Designing an antibody against a DUF1858 domain-containing protein

The target, a DUF1858 domain-containing protein from Nitrobacteraceae: MSIDRTLVVEDVMRRWPATIRVFLDFKLACVGCPIATFHTIEDSCHEHGIAEVSFLAALREAVAKS

The starting antibody Fv, numbered sequentially along its heavy (H:) and light (L:) chains, with target residues left unprefixed: VH: QVQLVQSGAEVKKPGSSVKVSCKASGGSLKNSFISWVRQAPGQGLEWMGWILVEEGKANYAQKFQGRVIITADESSNTAYMELNSLKSEDTAVYYCAKVEYKPDKKSGFYNSLYHDIWGQGTMVTVSS VL: DIVLTQTPLSLPVSLGDQASISCRSSQSFGDFDFLQFAHWYLQKPGQSPKLLIYKASNRASGVPDRFSGSGSGTDFTLKISRVEAEDLGVYFCSQNWLGSPITFGAGTKLELK

Modelled complex:
């Protein structure tokens, strides 16, 4: 299963631990956050004004290198 | 300061359901998460789940998925926990607690999440 | 789920003793700072749990300075420099790695000899 915009943020970090560093690098404050149990990648990008394409690319790269 | 007051003790038969309330005073729960944590007699603490009150969205511990329903009524400033298909091992004190969470910029945006304000607890006894 | 192992489970003391309680996570966190997600609660007899230490080393409001917390890697420790009668009860560690599920240690009962 590949990472896409519809996945819940906490599930992404649990499924692919290599992505945790990406969330921290983008300063999204998602690690340990209760809202991450409900927000998708799309939601997080929208809430923080993050370019979704750039973020998804970073997530996918982190998974590929792990 | 927010205070959480829970409904009174309940005695239930196996197979029935219980619904415990948790009413806040001294502040709104609107932007808050409320956790439910239980403690069987002489045992430790077990997190059951939480709800984001404003959105009515609940997250459950895997053990309770399918048996617990956590809800909130923003207008009455009250959260609820309903546990279905009760068994004797569900005998416990049930607590609600307000979730505190805050990113720490010095530690690279980690969120520390803990429970600073707790309700008084509701004893639920399941016996035939 | 992350299992937190507390040691000891029972800690008999005399008033004025130093006390030390340890908590260890079942999971390694690499170079991430797990201690930011590690907390301590005290439950006195007949009471609800109360927050004692958050982020491994920060005392909650109103907690006396005889309580201190520290840690390294997956291990964190609570120390009481001089036990008083009001400190008796059950101590629980907890963690919120990634947010949920929240888990607690089994508890350490601090009790008089």
């Amino acid at each position: 299963m590949s990472i896409d915009r519809t996945l819940v943020v906490e599930d992404v970090m649990r499924r692919w631990p290599a992505t945790i560093r990406v969330f921290l690098d983008f300063k999204l404050a998602c690690v340990g956050c209760p809202i991450a149990t409900f927000h998708t990648i799309e939601d997080s990008c929208h809430e923080h004004g993050i370019a979704e394409v750039s973020f998804l690319a970073a997530l996918r790269e982190a998974v590929a290198k792990s | 300061q927010v205070q959480l007051v829970q409904s009174g003790a309940e005695v239930k038969k196996p197979g029935s359901s219980v619904k415990v309330s948790c009413k806040a005073s001294g502040g709104s729960l609107k932007n808050s998460f409320i956790s439910w944590v239980r403690q069987a007699p002489g045992q430790g603490l077990e997190w059951m789940g939480w709800i984001l009150v404003e959105e009515g969205k609940a997250n459950y511990a895997q053990k309770f998925q399918g048996r617990v329903i956590i809800t909130a009524d923003e207008s009455s400033n009250t959260a609820y926990m309903e546990l279905n298909s009760l068994k004797s091992e569900d005998t416990a004190v049930y607590y609600c607690a307000k979730v505190e969470y805050k990113p720490d910029k010095k530690s690279g945006f980690y969120n520390s999440l803990y429970h600073d304000i707790w309700g008084q607890g509701t004893m639920v006894t399941v016996s035939s | 789920d992350i299992v937190l192992t507390q040691t000891p489970l029972s800690l008999p003391v005399s008033l004025g003793d130093q006390a030390s309680i340890s908590c260890r996570s079942s999971q390694s966190f690499g170079d991430f700072d797990f201690l930011q997600f590690a907390h301590w609660y005290l439950q006195k007899p007949g009471q609800s749990p109360k927050l004692l230490i958050y982020k491994a080393s920060n005392r909650a409001s109103g907690v006396p300075d005889r309580f201190s917390g520290s840690g390294s890697g997956t291990d964190f420790t609570l120390k009481i420099s001089r036990v008083e009668a009001e400190d008796l009860g059950v101590y629980f560690c907890s963690q919120n790695w990634l947010g949920s599920p929240i888990t607690f240690g089994a508890g350490t009962k601090l009790e008089l000899k």

All structures and binding effects here are inferred by computation, not measured.

Q: With the starting antibody as the template, what does L:L98Y in CDR-L3 do?

A: Predicted affinity decreases sharply. The leucine packs against M13, R14 and I20 on the target's helices. The larger tyrosine may not fit this arrangement of the loop, though no reliable pose emerges to confirm that.

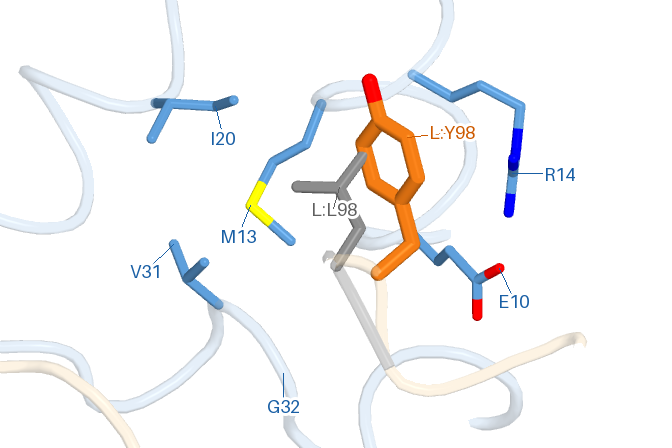
L:L98Y near E10, M13, R14 and I20, with the old side chain gray, the new one orange and target residues blue. Throughout, dashed lines are the polar contacts of just the one model drawn; the description keeps to bonds found in a majority of the models.

Q: What about L:G99S, next door?

A: The modelled interaction gets weaker. The glycine only grazes E10, G32 and C33. A polar side chain may be awkward there, but its placement is uncertain.

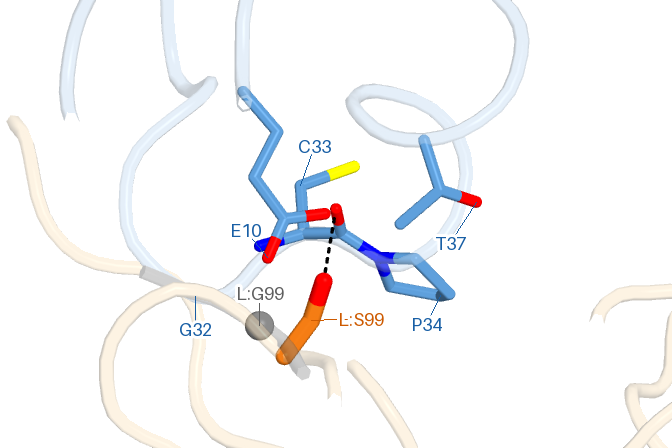
L:G99S beside E10, G32, C33, P34 and T37.

Q: How does L:W97L, also in CDR-L3, fare?

A: It is a predicted loss. The tryptophan rests on I20. Leucine is also hydrophobic, and without a dependable pose the cause stays open.

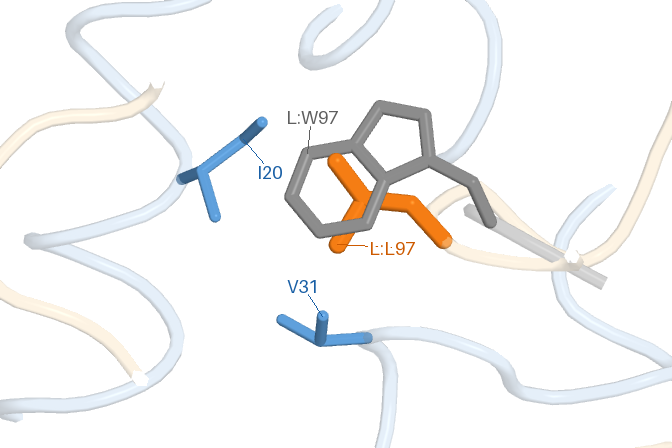
L:W97L with I20 and V31.

Q: What happens with L:L98I?

A: Predicted binding is greatly reduced. Isoleucine branches closer to the backbone than leucine, which might spoil the fit against M13, R14 and I20, although the complex cannot be modelled with confidence.

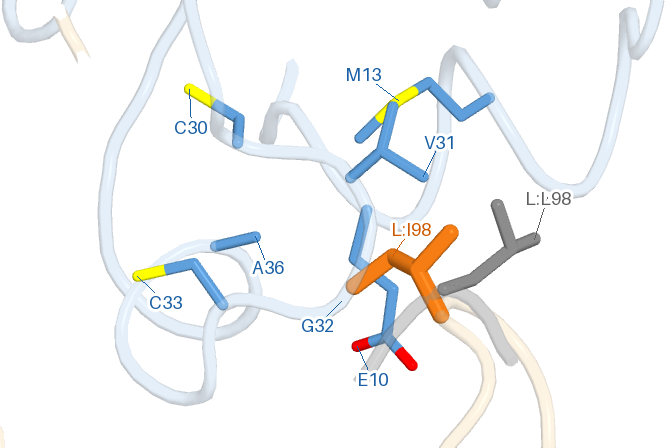
L:L98I with E10, M13 and the stretch from C30 to C33.

Q: And H:F33W/H:Y101F/L:L98I, spanning CDR-H1, CDR-H3 and CDR-L3?

A: This design is expected to be a much weaker binder. In the template, both heavy-chain rings lie on P34 and I35, and H:F33 also reaches F38. The new pose is unresolved, and since L:L98I alone gives a large predicted loss, the other mutations cannot be judged.

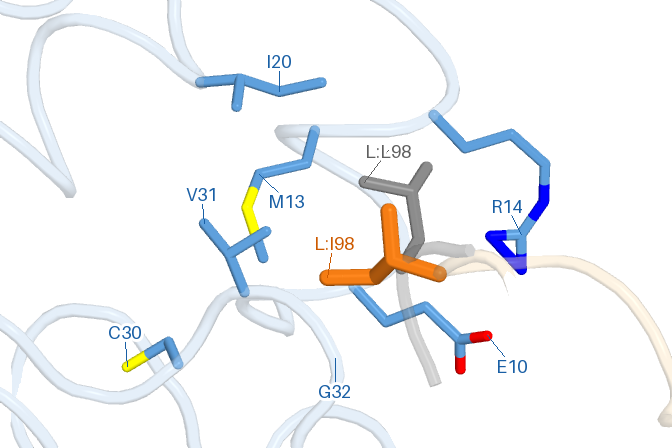
L:L98I among E10, M13, R14 and I20.

Q: What follows from H:N59Q/H:Y110W/L:F37D, in CDR-H2, CDR-H3 and CDR-L1?

A: A large predicted loss. In the template, H:N59 meets T37 and F38, H:Y110 covers L24 and V31, and L:F37 lies on V31 and G32. A charge beside nonpolar V31 is a plausible cost, but the geometry is uncertain and no mutation is isolated.

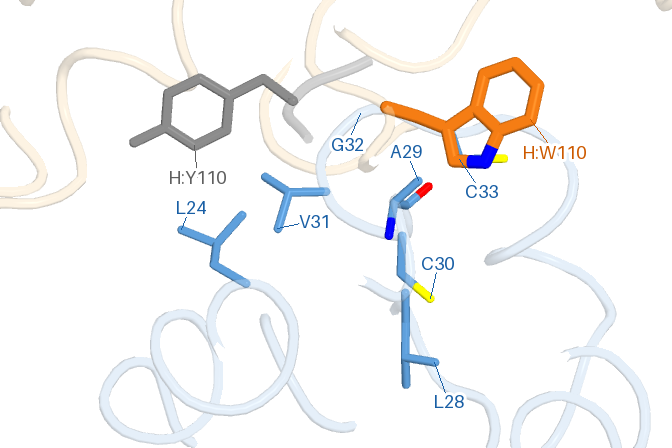
H:Y110W near L24, A29 and V31, with the variant laid onto the template's pose.

Q: What does L:F32L do in CDR-L1?

A: Predicted affinity decreases. The phenylalanine spans I20, R21 and L24. Leucine may cover less of this helical face, though the model cannot place it reliably.

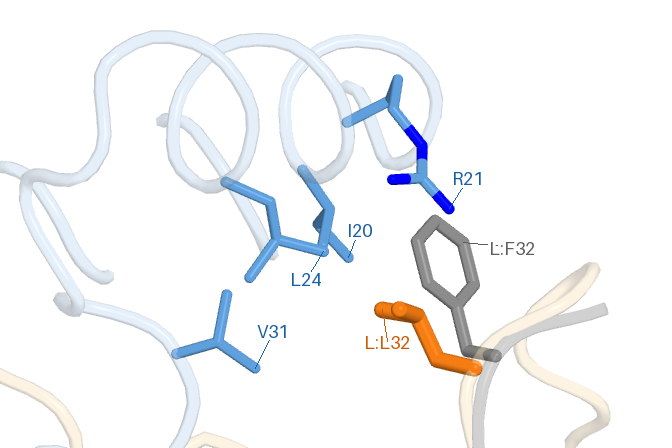
L:F32L facing I20, R21, L24 and V31.

Q: How about H:Y101W/L:F32L/L:S100G?

A: Predicted binding is reduced, again without a trustworthy pose. Besides altering the rings on P34 and I20, this design removes the CDR-L3 hydroxyl that hydrogen-bonds to E10. L:F32L alone could account for the result.

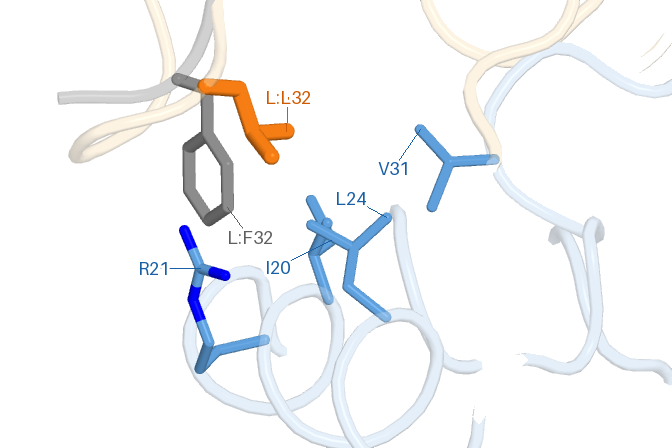
L:F32L with I20, R21, L24 and V31.

Q: What comes of H:F33L/L:F37Y/L:L98F?

A: The modelled interaction gets far weaker. The original residues pack around P34, V31 and M13, respectively. All three replacements can still offer nonpolar surface, and with no settled pose the cause cannot be assigned.

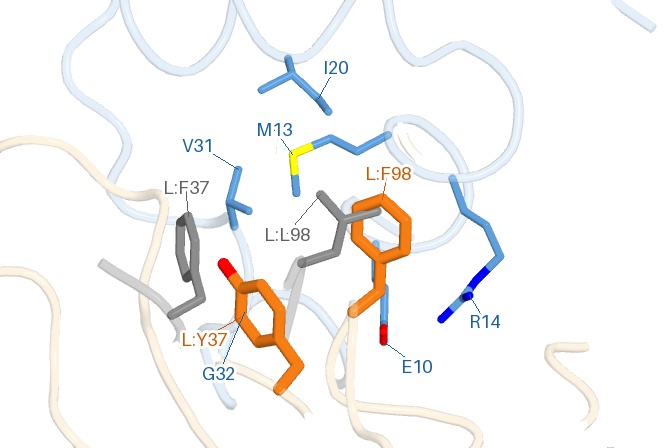
L:L98F and L:F37Y near M13, R14, I20, V31 and G32.

Q: What about H:Y101W/L:W97L/L:P101S, in the two CDR3 loops?

A: Predicted affinity increases, and this design becomes the template. H:W101 keeps the tyrosine's contacts with P34 and I35, and its broader ring adds C33. L:L97 still touches I20 and gains a backbone-to-backbone hydrogen bond with G32. L:S101 hydrogen-bonds to R14, which the proline scarcely reached.

Elsewhere, hydrogen bonds form from H:N59 to T37 and from the L:D31 backbone to R21. H:F109 trades A29 for L24, while H:F33 leaves F38 and H:Y110 leaves V31. Since L:W97L alone is a predicted loss, the combination appears to matter.

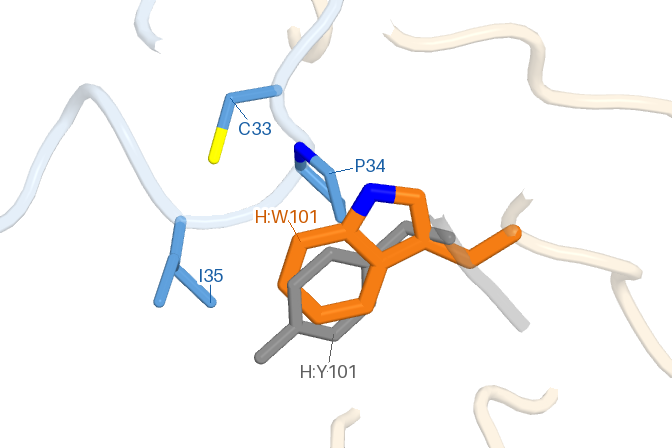
H:Y101W against C33, P34 and I35.

Q: On this template, what does H:L113M in CDR-H3 do?

A: The design is expected to be a weaker binder. Methionine touches P34 just as leucine does, but H:N59 loses its hydrogen bond to T37 and H:F109 slips from L24 back to A29. The more flexible side chain may support the surrounding loops less well.

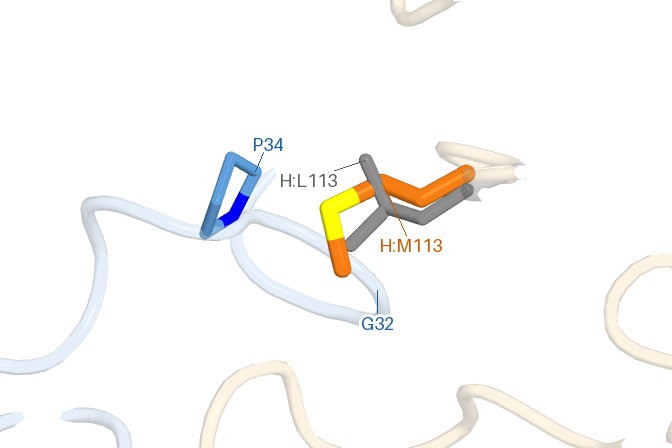
H:L113M beside G32 and P34.

Q: What if L:L97W restores the original tryptophan?

A: Predicted binding is reduced, so the leucine stays. Both residues pack on I20 and make the backbone bond with G32. L:D31 gains a salt bridge with R21, but L:F37 loses G32 and H:F109 loses L24. The preferred side chain at L:97 evidently depends on the surrounding residues.

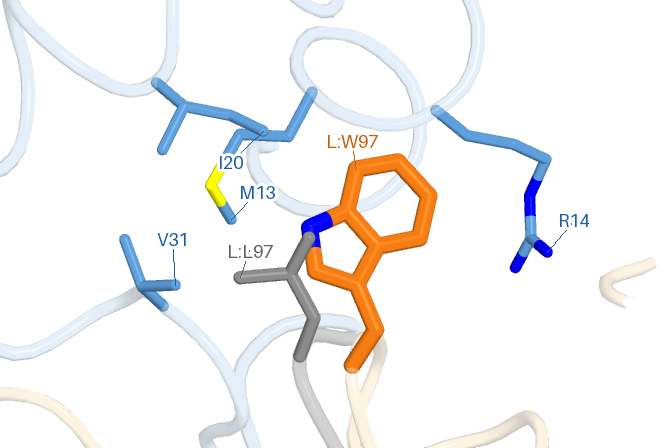
L:L97W near M13, R14, I20 and V31.

Q: How does L:L98Y fare on the current template?

A: It is a predicted gain, and it is carried forward. Here the leucine packs on E10, M13 and R14. Tyrosine keeps all three and adds a hydrogen bond to the M13 backbone, although H:F109 loses L24. The same mutation is a large predicted loss in the starting antibody, so the intervening changes may have positioned the loop to accept the ring.

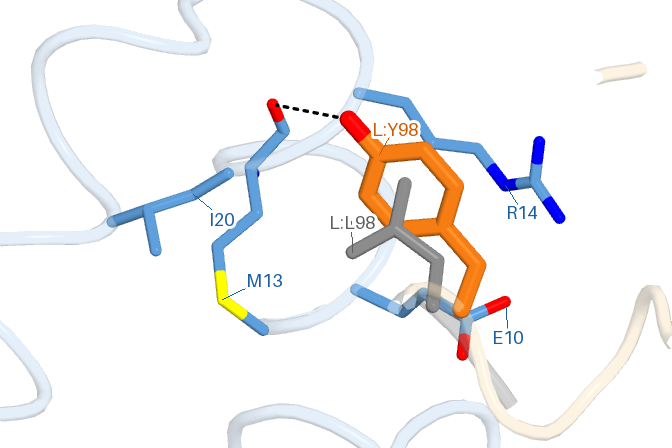
L:L98Y with E10, M13, R14 and I20.

Q: What does L:S101D do?

A: Predicted binding is essentially unchanged, and the template keeps its serine. That serine now only brushes R14, whereas aspartate packs against it and forms a salt bridge. The cost of stripping water from both charges may cancel their attraction.

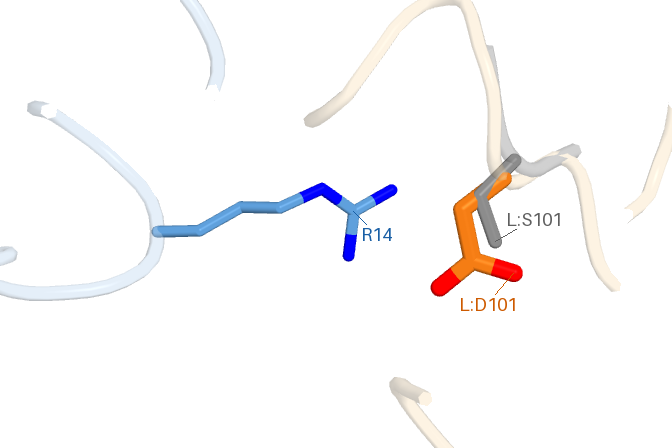
L:S101D next to R14.

Q: And L:S100K?

A: Predicted affinity decreases steeply. The serine side chain hydrogen-bonds to both E10 and R14. Lysine keeps only the backbone bond to E10 and lies against T37, probably too long for the serine's role. H:N59 gains F38, but H:F33 loses I35, H:F109 loses K27, and H:N111 loses its bond to the A29 backbone.

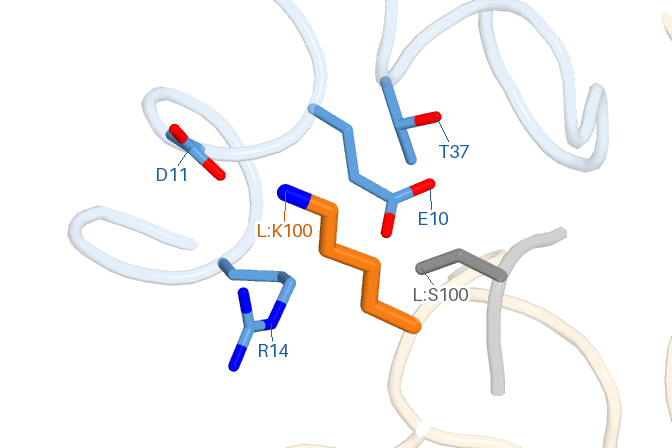
L:S100K among E10, D11, R14 and T37.

Q: What happens with L:G99A?

A: The modelled interaction gets stronger, and the mutation is kept. Alanine preserves the glycine's backbone hydrogen bond to E10 and adds packing on P34. H:L52 now reaches P34 and F38, and framework residue L:D1 forms a salt bridge with R14, while H:F33 loses I35 and H:N59 loses a bond to the P34 backbone. A methyl group may suit the proline ring better than serine's polar side chain, though serine was tried on a different template.

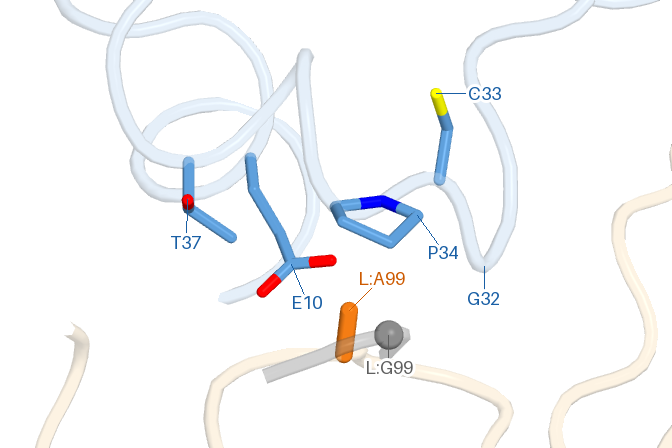
L:G99A with E10, G32, C33, P34 and T37.

The best design carries H:Y101W/L:W97L/L:L98Y/L:G99A/L:P101S. It has a confidently modelled interface and is expected to be a much stronger binder than the starting antibody.

Its sequence: VH: QVQLVQSGAEVKKPGSSVKVSCKASGGSLKNSFISWVRQAPGQGLEWMGWILVEEGKANYAQKFQGRVIITADESSNTAYMELNSLKSEDTAVYYCAKVEWKPDKKSGFYNSLYHDIWGQGTMVTVSS VL: DIVLTQTPLSLPVSLGDQASISCRSSQSFGDFDFLQFAHWYLQKPGQSPKLLIYKASNRASGVPDRFSGSGSGTDFTLKISRVEAEDLGVYFCSQNLYASSITFGAGTKLELK

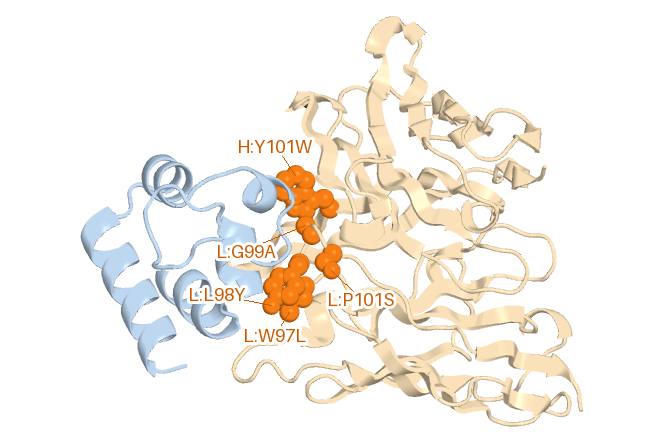
The whole final complex, with the target pale blue, the binder pale orange and side chains that differ from the start as orange spheres.

The predictions favor nonpolar cover around P34, supplied by H:F33, H:W50, H:L52, H:W101, H:L113 and the small L:A99. They favor an aromatic L:F32 across I20 and L24, with H:Y110 on L24 and L:F37 on V31. The target's A29 to G32 loop offers backbone hydrogen bonds, taken up by H:N111 and L:L97, while H:N59 bonds to T37. At E10 and R14, the preference is for a short, polar L:S100 beside L:Y98, which also packs on M13 and I20.

The predictions argue against lysine at L:100, leucine at L:32 and methionine at H:113 and, in the starting loop, against isoleucine at L:98 or serine at L:99. A salt bridge from L:101 brings no clear predicted benefit. Above all, they favor judging CDR-L3 mutations in context: L:L97 and L:Y98 each reduce predicted binding alone, yet improve it alongside the other retained changes.